# Nanobody swaps against a Bacteroidota HTH hxlR-type domain-containing protein

Target sequence: MKDISHRSTCPVSFSLDFFGDKWTLLIVRDMILKGYTTFGDFQQSDEGIATNILTDRLKMLEKYGFVIKYPLAGKARTGYCLTEKGISLIPVVIELAIWGSDSECTEGTLNVAPKIEKGKDAYIQQLKKELTATLEAKKLLIAK

Starting nanobody, numbered sequentially along the chain: EVQLVESGGGLVQAGGSLRLSCVASGIDDKLGALAWYRQPPGNERDWVATIAEEEDVPADSVKGRFTVSRDNAKNTLYLQMNSLEPEDTATYYCWDLEQDIWGQGTLVTVSS

All structures and binding effects described here, however plausible, were computed rather than measured.

## The CDR2 loop

With tryptophan in place of the binder's Glu53, the complex was predicted to form far less readily than with the starting design. Glu53 had rested against the target's Leu140, whereas the mutant had no reliable pose. The large ring may have been hard to accommodate, and the swap was dropped.

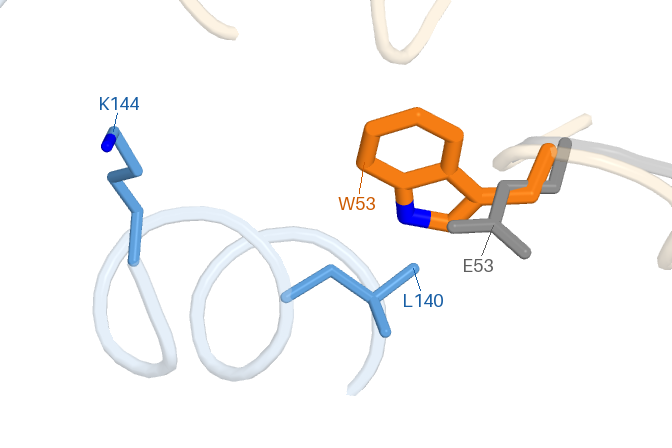
Tryptophan in place of Glu53 near the target's Leu140 and Lys144, with the old side chain gray, the new one orange and target residues blue. Dashes in these pictures mark polar contacts in a single prediction; the text goes by what most predictions agree on, which may be fewer bonds.

The mutant with histidine in place of Pro58 lost much of the starting design's predicted binding strength. The backbone of Pro58 had hydrogen-bonded to the target's Lys129. Histidine has the same backbone carbonyl, so this contact did not explain why the mutant could not be placed with confidence.

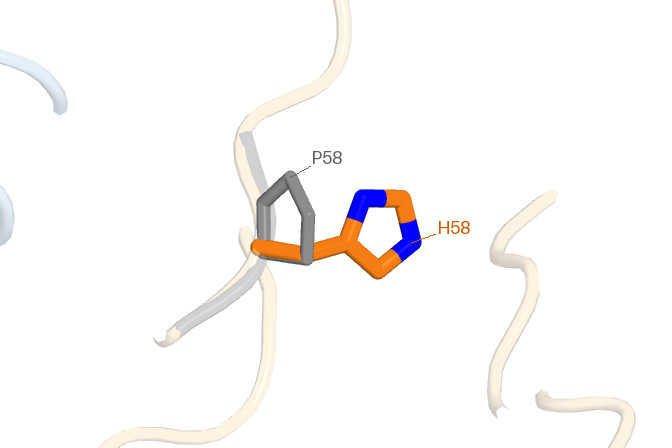
Histidine in place of Pro58, laid onto the earlier pose, with no target residue close enough to draw.

## CDR3 and the neighboring loops

Judged against the starting design, serine in place of Trp95 diminished predicted binding. Trp95 had only grazed the target's Gly35, and serine made no lasting contact. Elsewhere, the binder gained contacts with the target's Ala137 and Tyr70 but lost those of Val57 with Lys129, Asp60 with Gln126 and Leu97 with Thr134. The tryptophan may therefore have helped to seat the binder, and it stayed.

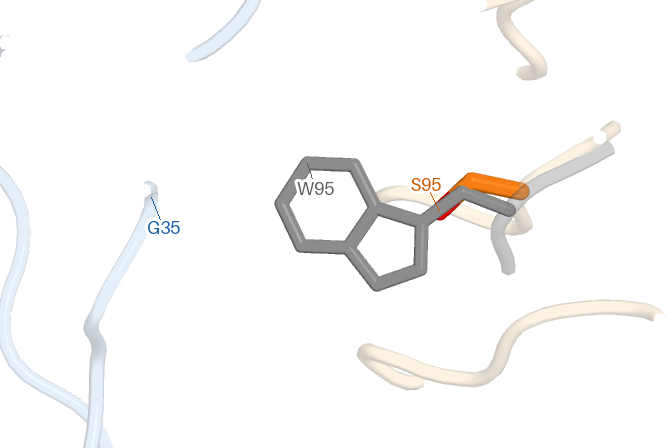
Serine in place of Trp95, beside the target's Gly35.

The form with isoleucine in place of Val57 and asparagine in place of Asp100 was predicted to grip the target less tightly. Val57 had packed against the target's Lys129 and Ala133, while isoleucine only brushed Ala133. Asn100 kept the hydrogen bond to the target's Thr37, met Leu72 and removed a negative charge near Asp41. The lost packing may have outweighed that relief, but the swaps were not tested apart, and neither was kept.

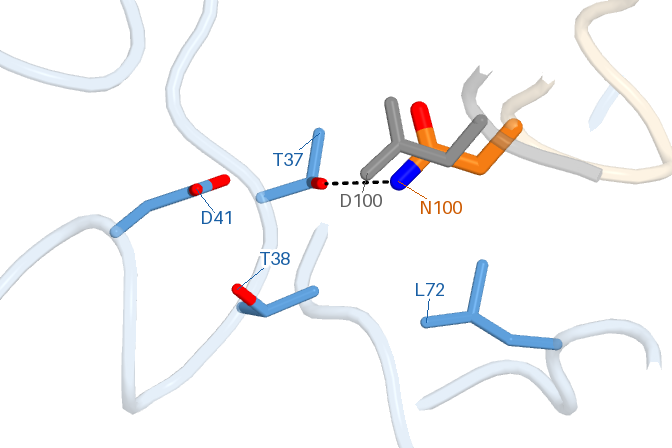
Asparagine in place of Asp100, with the target's Thr37, Thr38, Asp41 and Leu72.

With arginine in place of Lys30 and alanine in place of Thr50, the modelled complex formed far less readily. Lys30 had sat near the like-charged Lys144 of the target, and Thr50 had packed on Ala133. Arginine retained the charge and alanine offered less surface, but without a dependable pose the loss could not be traced to either.

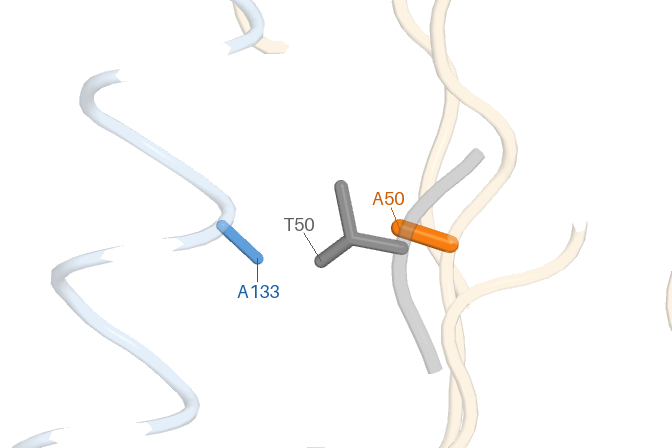
Alanine in place of Thr50, laid onto the earlier pose beside the target's Ala133.

The interaction made by the mutant with glycine in place of Leu97 and valine in place of Ile101 was computed to be far weaker than the starting one. Leu97 had lain against the target's Thr134 and Lys138, also bonding to Lys138 through its backbone, while Ile101 had hardly reached Lys75. No convincing pose emerged. Removing the leucine side chain seemed the likelier cause, although the pairing left that unproven.

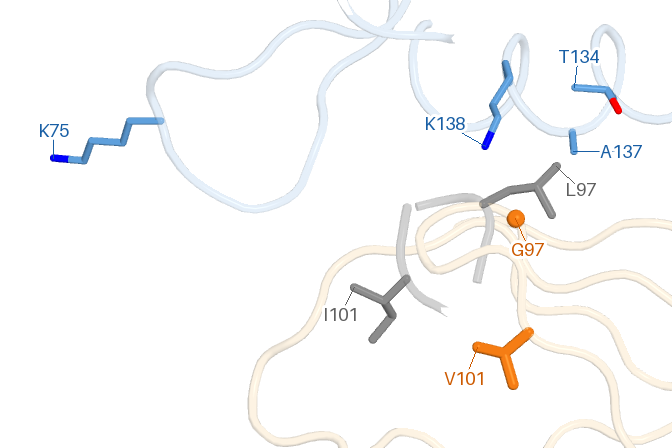
Glycine in place of Leu97 and valine in place of Ile101, with the target's Lys75, Thr134, Ala137 and Lys138.

Against the starting design, leucine in place of Thr50 with glutamate in place of Leu97 greatly diminished predicted binding. The original residues had packed on the target's Ala133, Thr134 and Lys138, and the mutant had no trustworthy pose. Leucine may have crowded Ala133, or glutamate may have put a charge where nonpolar packing was needed. The starting design remained the best design so far.

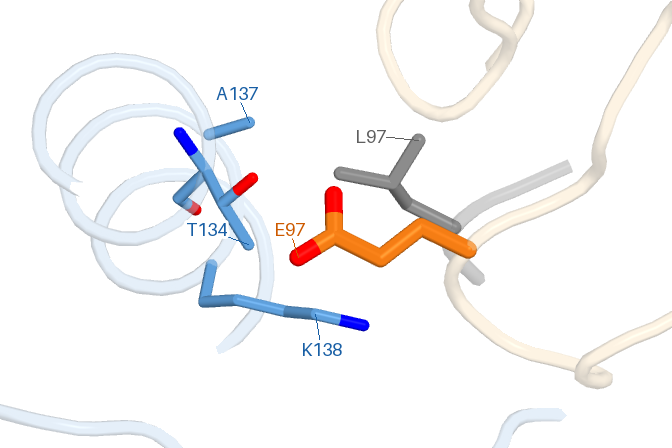
Glutamate in place of Leu97, laid onto the earlier pose near the target's Thr134, Ala137 and Lys138.

## Around the target's C-terminal helix

The form with isoleucine in place of Ala52 and lysine in place of Glu55 was predicted to grip the target more tightly. Ala52 had scarcely reached the target's Ala137 and Leu140, whereas isoleucine packed against Ala133, Glu136 and Ala137. Glu55 had made no steady contact, and lysine just reached the oppositely charged Glu136. The binder's Ala33 also met Ala137, while Val57 left Ala133. Fuller coverage of the helix and better-matched charge could both have helped, and this mutant became the best design so far.

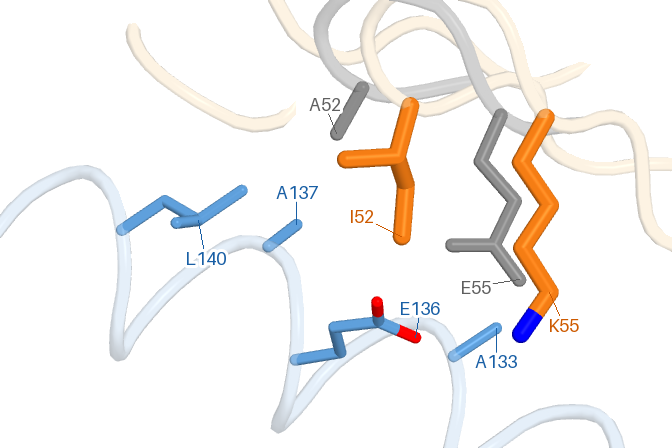
Isoleucine in place of Ala52 and lysine in place of Glu55, with the target's Ala133, Glu136, Ala137 and Leu140.

With glutamate in place of Thr50 and phenylalanine in place of Leu97, the complex was expected to form far less readily than with the best design so far. The binder adopted a different pose. Glu50 hydrogen-bonded to the target's Gln43 and Thr51, and Phe97 packed on Phe39, Gln43 and Thr51. Both positions had lost their helix contacts, suggesting that one or both larger side chains fitted poorly there. The pair was dropped.

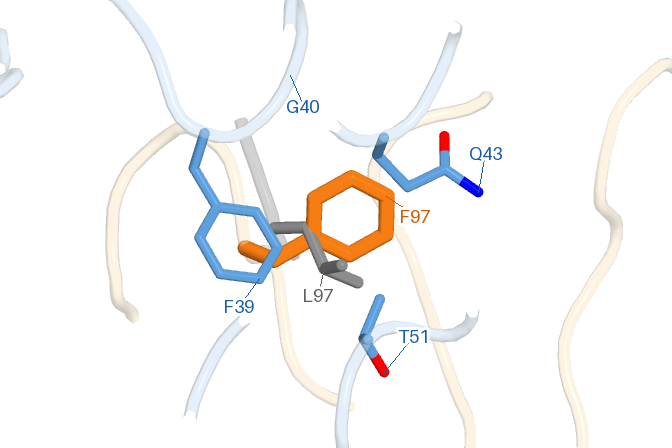
Phenylalanine in place of Leu97, with the old binder laid onto the new pose near the target's Phe39, Gly40, Gln43 and Thr51.

The mutant with phenylalanine in place of Ala33 and isoleucine in place of Asp56 gained predicted strength over the best design so far. Ala33 had touched only the target's Ala137, but the ring also covered Leu140 and Leu141, and the binder's Val57 regained Ala133. Position 56 made no lasting contact before or after. Burial of the nonpolar patch was thus the likelier explanation, though it was not isolated. Both swaps were carried forward.

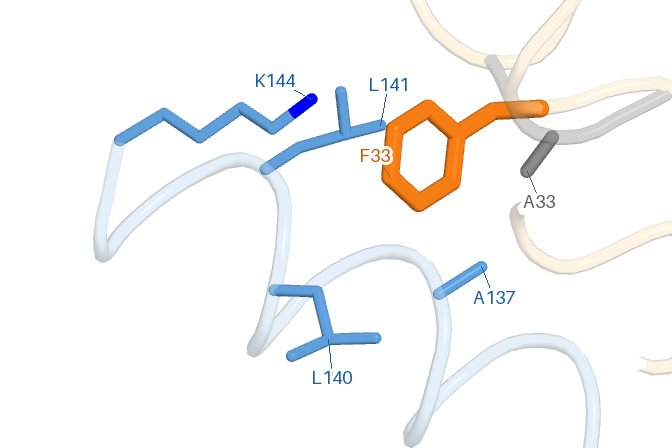
Phenylalanine in place of Ala33, with the target's Ala137, Leu140, Leu141 and Lys144.

Compared with the best design so far, valine in place of Ile52 left predicted binding about unchanged. Valine kept the packing on the target's Glu136 and Ala137 but lost Ala133, while the binder's Asp100 gained a hydrogen bond to Tyr70 and a salt bridge with Lys138. Either branched nonpolar side chain seemed adequate, and isoleucine stayed.

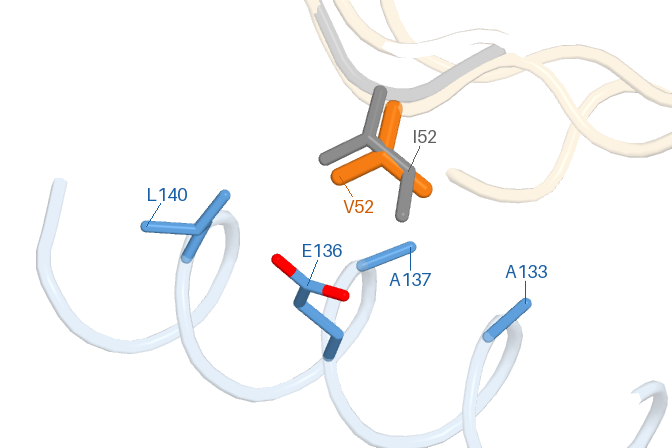
Valine in place of Ile52, with the target's Ala133, Glu136, Ala137 and Leu140.

The form with tryptophan in place of Phe33 and glutamine in place of Asp100 held the target less tightly in the predictions. Tryptophan kept the contacts with the target's Ala137, Leu140 and Leu141 and reached Lys144. Asp100 had packed on Leu72, and glutamine added hydrogen bonds to Thr37 and Tyr70. These gains did not explain the decline, although extra bulk at 33 or lost charge at 100 might have mattered. Neither swap was kept.

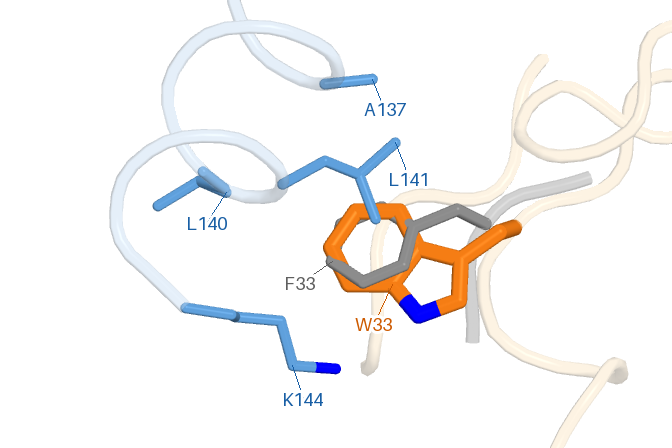
Tryptophan in place of Phe33, with the target's Ala137, Leu140, Leu141 and Lys144.

With arginine in place of Ile52 and tyrosine in place of Ala59, the computed complex formed far less readily. Ile52 had fitted against the target's Ala133, Glu136 and Ala137, while Ala59 had only skimmed Gln126. The mutant could not be placed reliably. A long charged side chain may have suited the two alanines poorly, but the bulky tyrosine could equally have interfered.

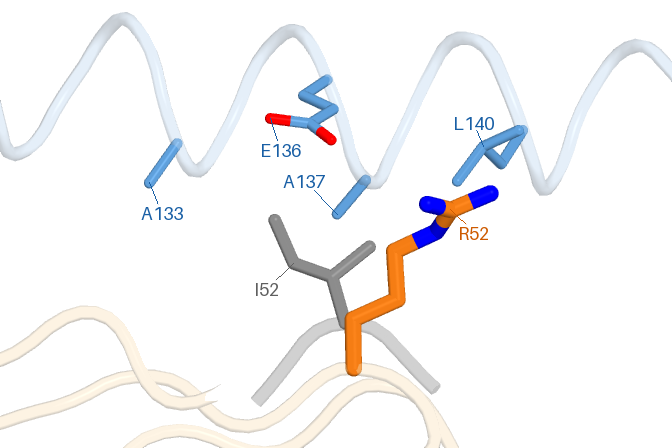
Arginine in place of Ile52, laid onto the earlier pose near the target's Ala133, Glu136, Ala137 and Leu140.

The mutant with tyrosine in place of Phe33 roughly kept the predicted strength of the best design so far. Both rings covered the target's Ala137, Leu140 and Leu141, and the binder's Glu44 picked up a contact with Leu110. The hydroxyl appeared to be tolerated without adding anything, so phenylalanine stayed.

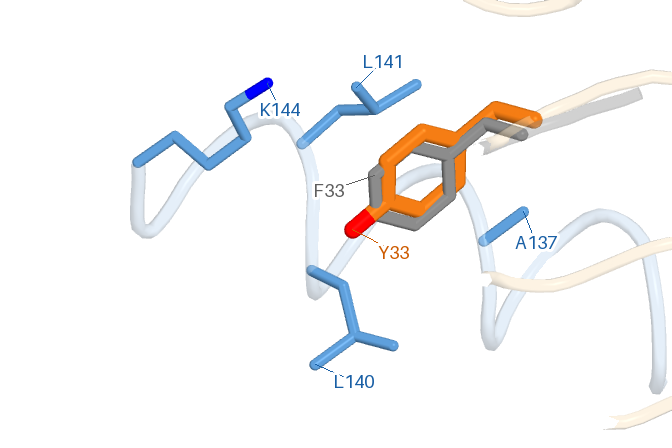
Tyrosine in place of Phe33, with the target's Ala137, Leu140, Leu141 and Lys144.

Judged against the best design so far, aspartate in place of Glu53 with glutamate in place of Pro58 made little difference to predicted binding. Position 53 now had no steady contact with either side chain, and Glu58 kept the backbone bond to the target's Lys129. The binder gained contacts with Leu110 and Thr134, while its Trp47 lost Gln126. Proline was apparently not essential, which left the earlier histidine result unexplained. The pair was not adopted.

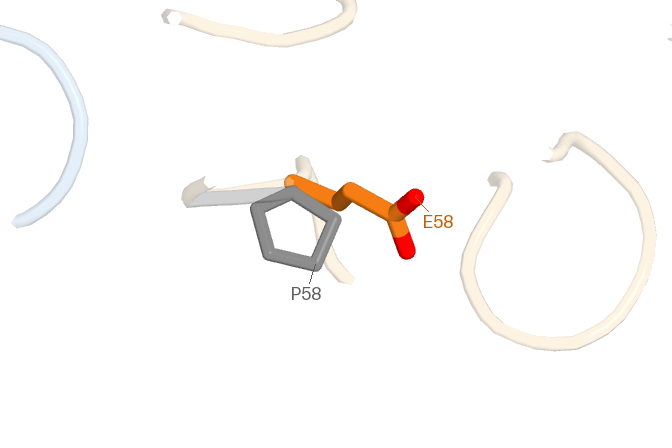
Glutamate in place of Pro58, with no target residue close enough to draw.

## The CDR3 and CDR1 contacts

The form with glutamate in place of Asp100 was predicted to grip the target more tightly. Aspartate had only packed on the target's Leu72. Glutamate kept that contact, packed against and hydrogen-bonded to Thr37 and Tyr70, and formed a salt bridge with Lys138. One extra methylene apparently let the carboxylate reach all three polar partners, whereas the equally long but neutral glutamine had made no salt bridge. This mutant became the best design so far.

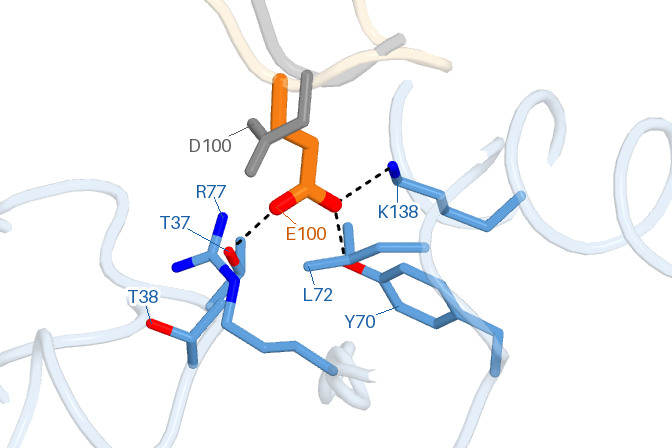
Glutamate in place of Asp100, with the target's Thr37, Thr38, Tyr70, Leu72, Arg77 and Lys138.

With isoleucine in place of Glu98 and serine in place of Glu100, the complex was predicted to form far less readily. Isoleucine kept the contact with the target's Leu141 but lost Ala73. Serine retained only the hydrogen bond to Tyr70, giving up Thr37, Leu72 and the Lys138 salt bridge. The binder's Leu97 also left Thr134. New contacts from its Glu44 to Asn111 and Gln99 to Ala73 seemingly could not compensate, and both glutamates stayed.

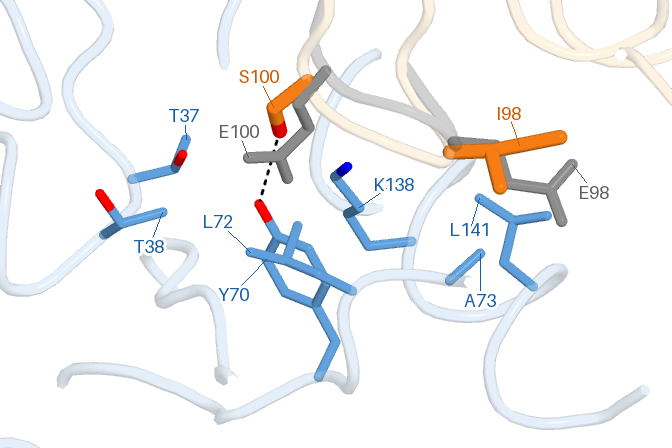
Serine in place of Glu100 and isoleucine in place of Glu98, with the target's Thr37, Thr38, Tyr70, Leu72, Ala73, Lys138 and Leu141.

The mutant with glutamine in place of Phe33 and glutamate in place of Ile52 lost much of the predicted strength of the best design so far. Together, the old residues had covered the target's Ala133, Glu136, Ala137, Leu140, Leu141 and Lys144. No credible pose remained. Polar side chains probably suited this largely nonpolar face poorly, and Glu52 may also have repelled the target's Glu136.

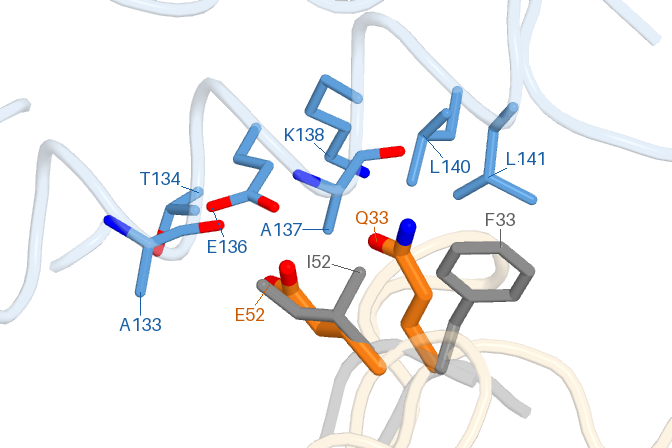
Glutamine in place of Phe33 and glutamate in place of Ile52, laid onto the earlier pose along the target's helix from Ala133 to Leu141.

## What the target wants

The best design overall carried Phe33, Ile52, Lys55, Ile56 and Glu100. It was predicted to bind far better than the start, with a confidently modelled interface.

Final sequence: EVQLVESGGGLVQAGGSLRLSCVASGIDDKLGFLAWYRQPPGNERDWVATIIEEKIVPADSVKGRFTVSRDNAKNTLYLQMNSLEPEDTATYYCWDLEQEIWGQGTLVTVSS

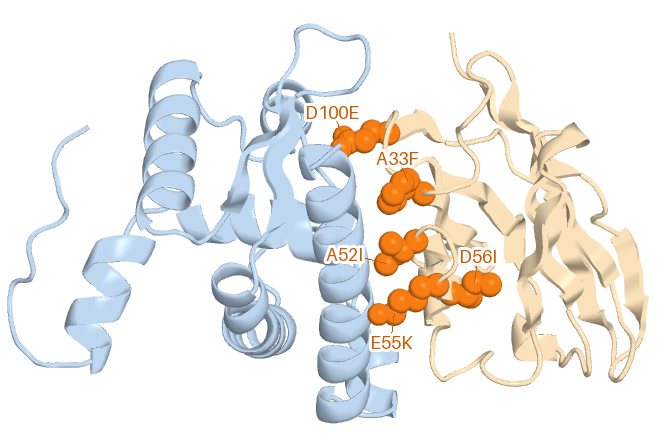
The final complex, with the target pale blue, the binder pale orange and the changed side chains as orange spheres.

The predictions favored nonpolar coverage of the target's helix from Ala133 to Leu141, with phenylalanine or tyrosine at binder position 33 and isoleucine or valine at 52. They favored complementary charges nearby: Glu100 reached the target's Lys138, Thr37 and Tyr70, and Lys55 paired with Glu136 in the final model, although its separate contribution was untested.

The binder's Tyr37, Trp47, Val57, Pro58 backbone and Asp60 held the target's stretch from Gln126 to Ala133, while Asp46 paired with Lys115 and Glu98 packed on Ala73 and Leu141. The predictions also favored keeping Trp95, Thr50 and Leu97, though the latter two were only changed in paired swaps.

They disfavored tryptophan at 53 and histidine at 58. On the weaker evidence of paired swaps, they also argued against glutamine or tryptophan at 33, a charge at 52 and a neutral side chain at 100.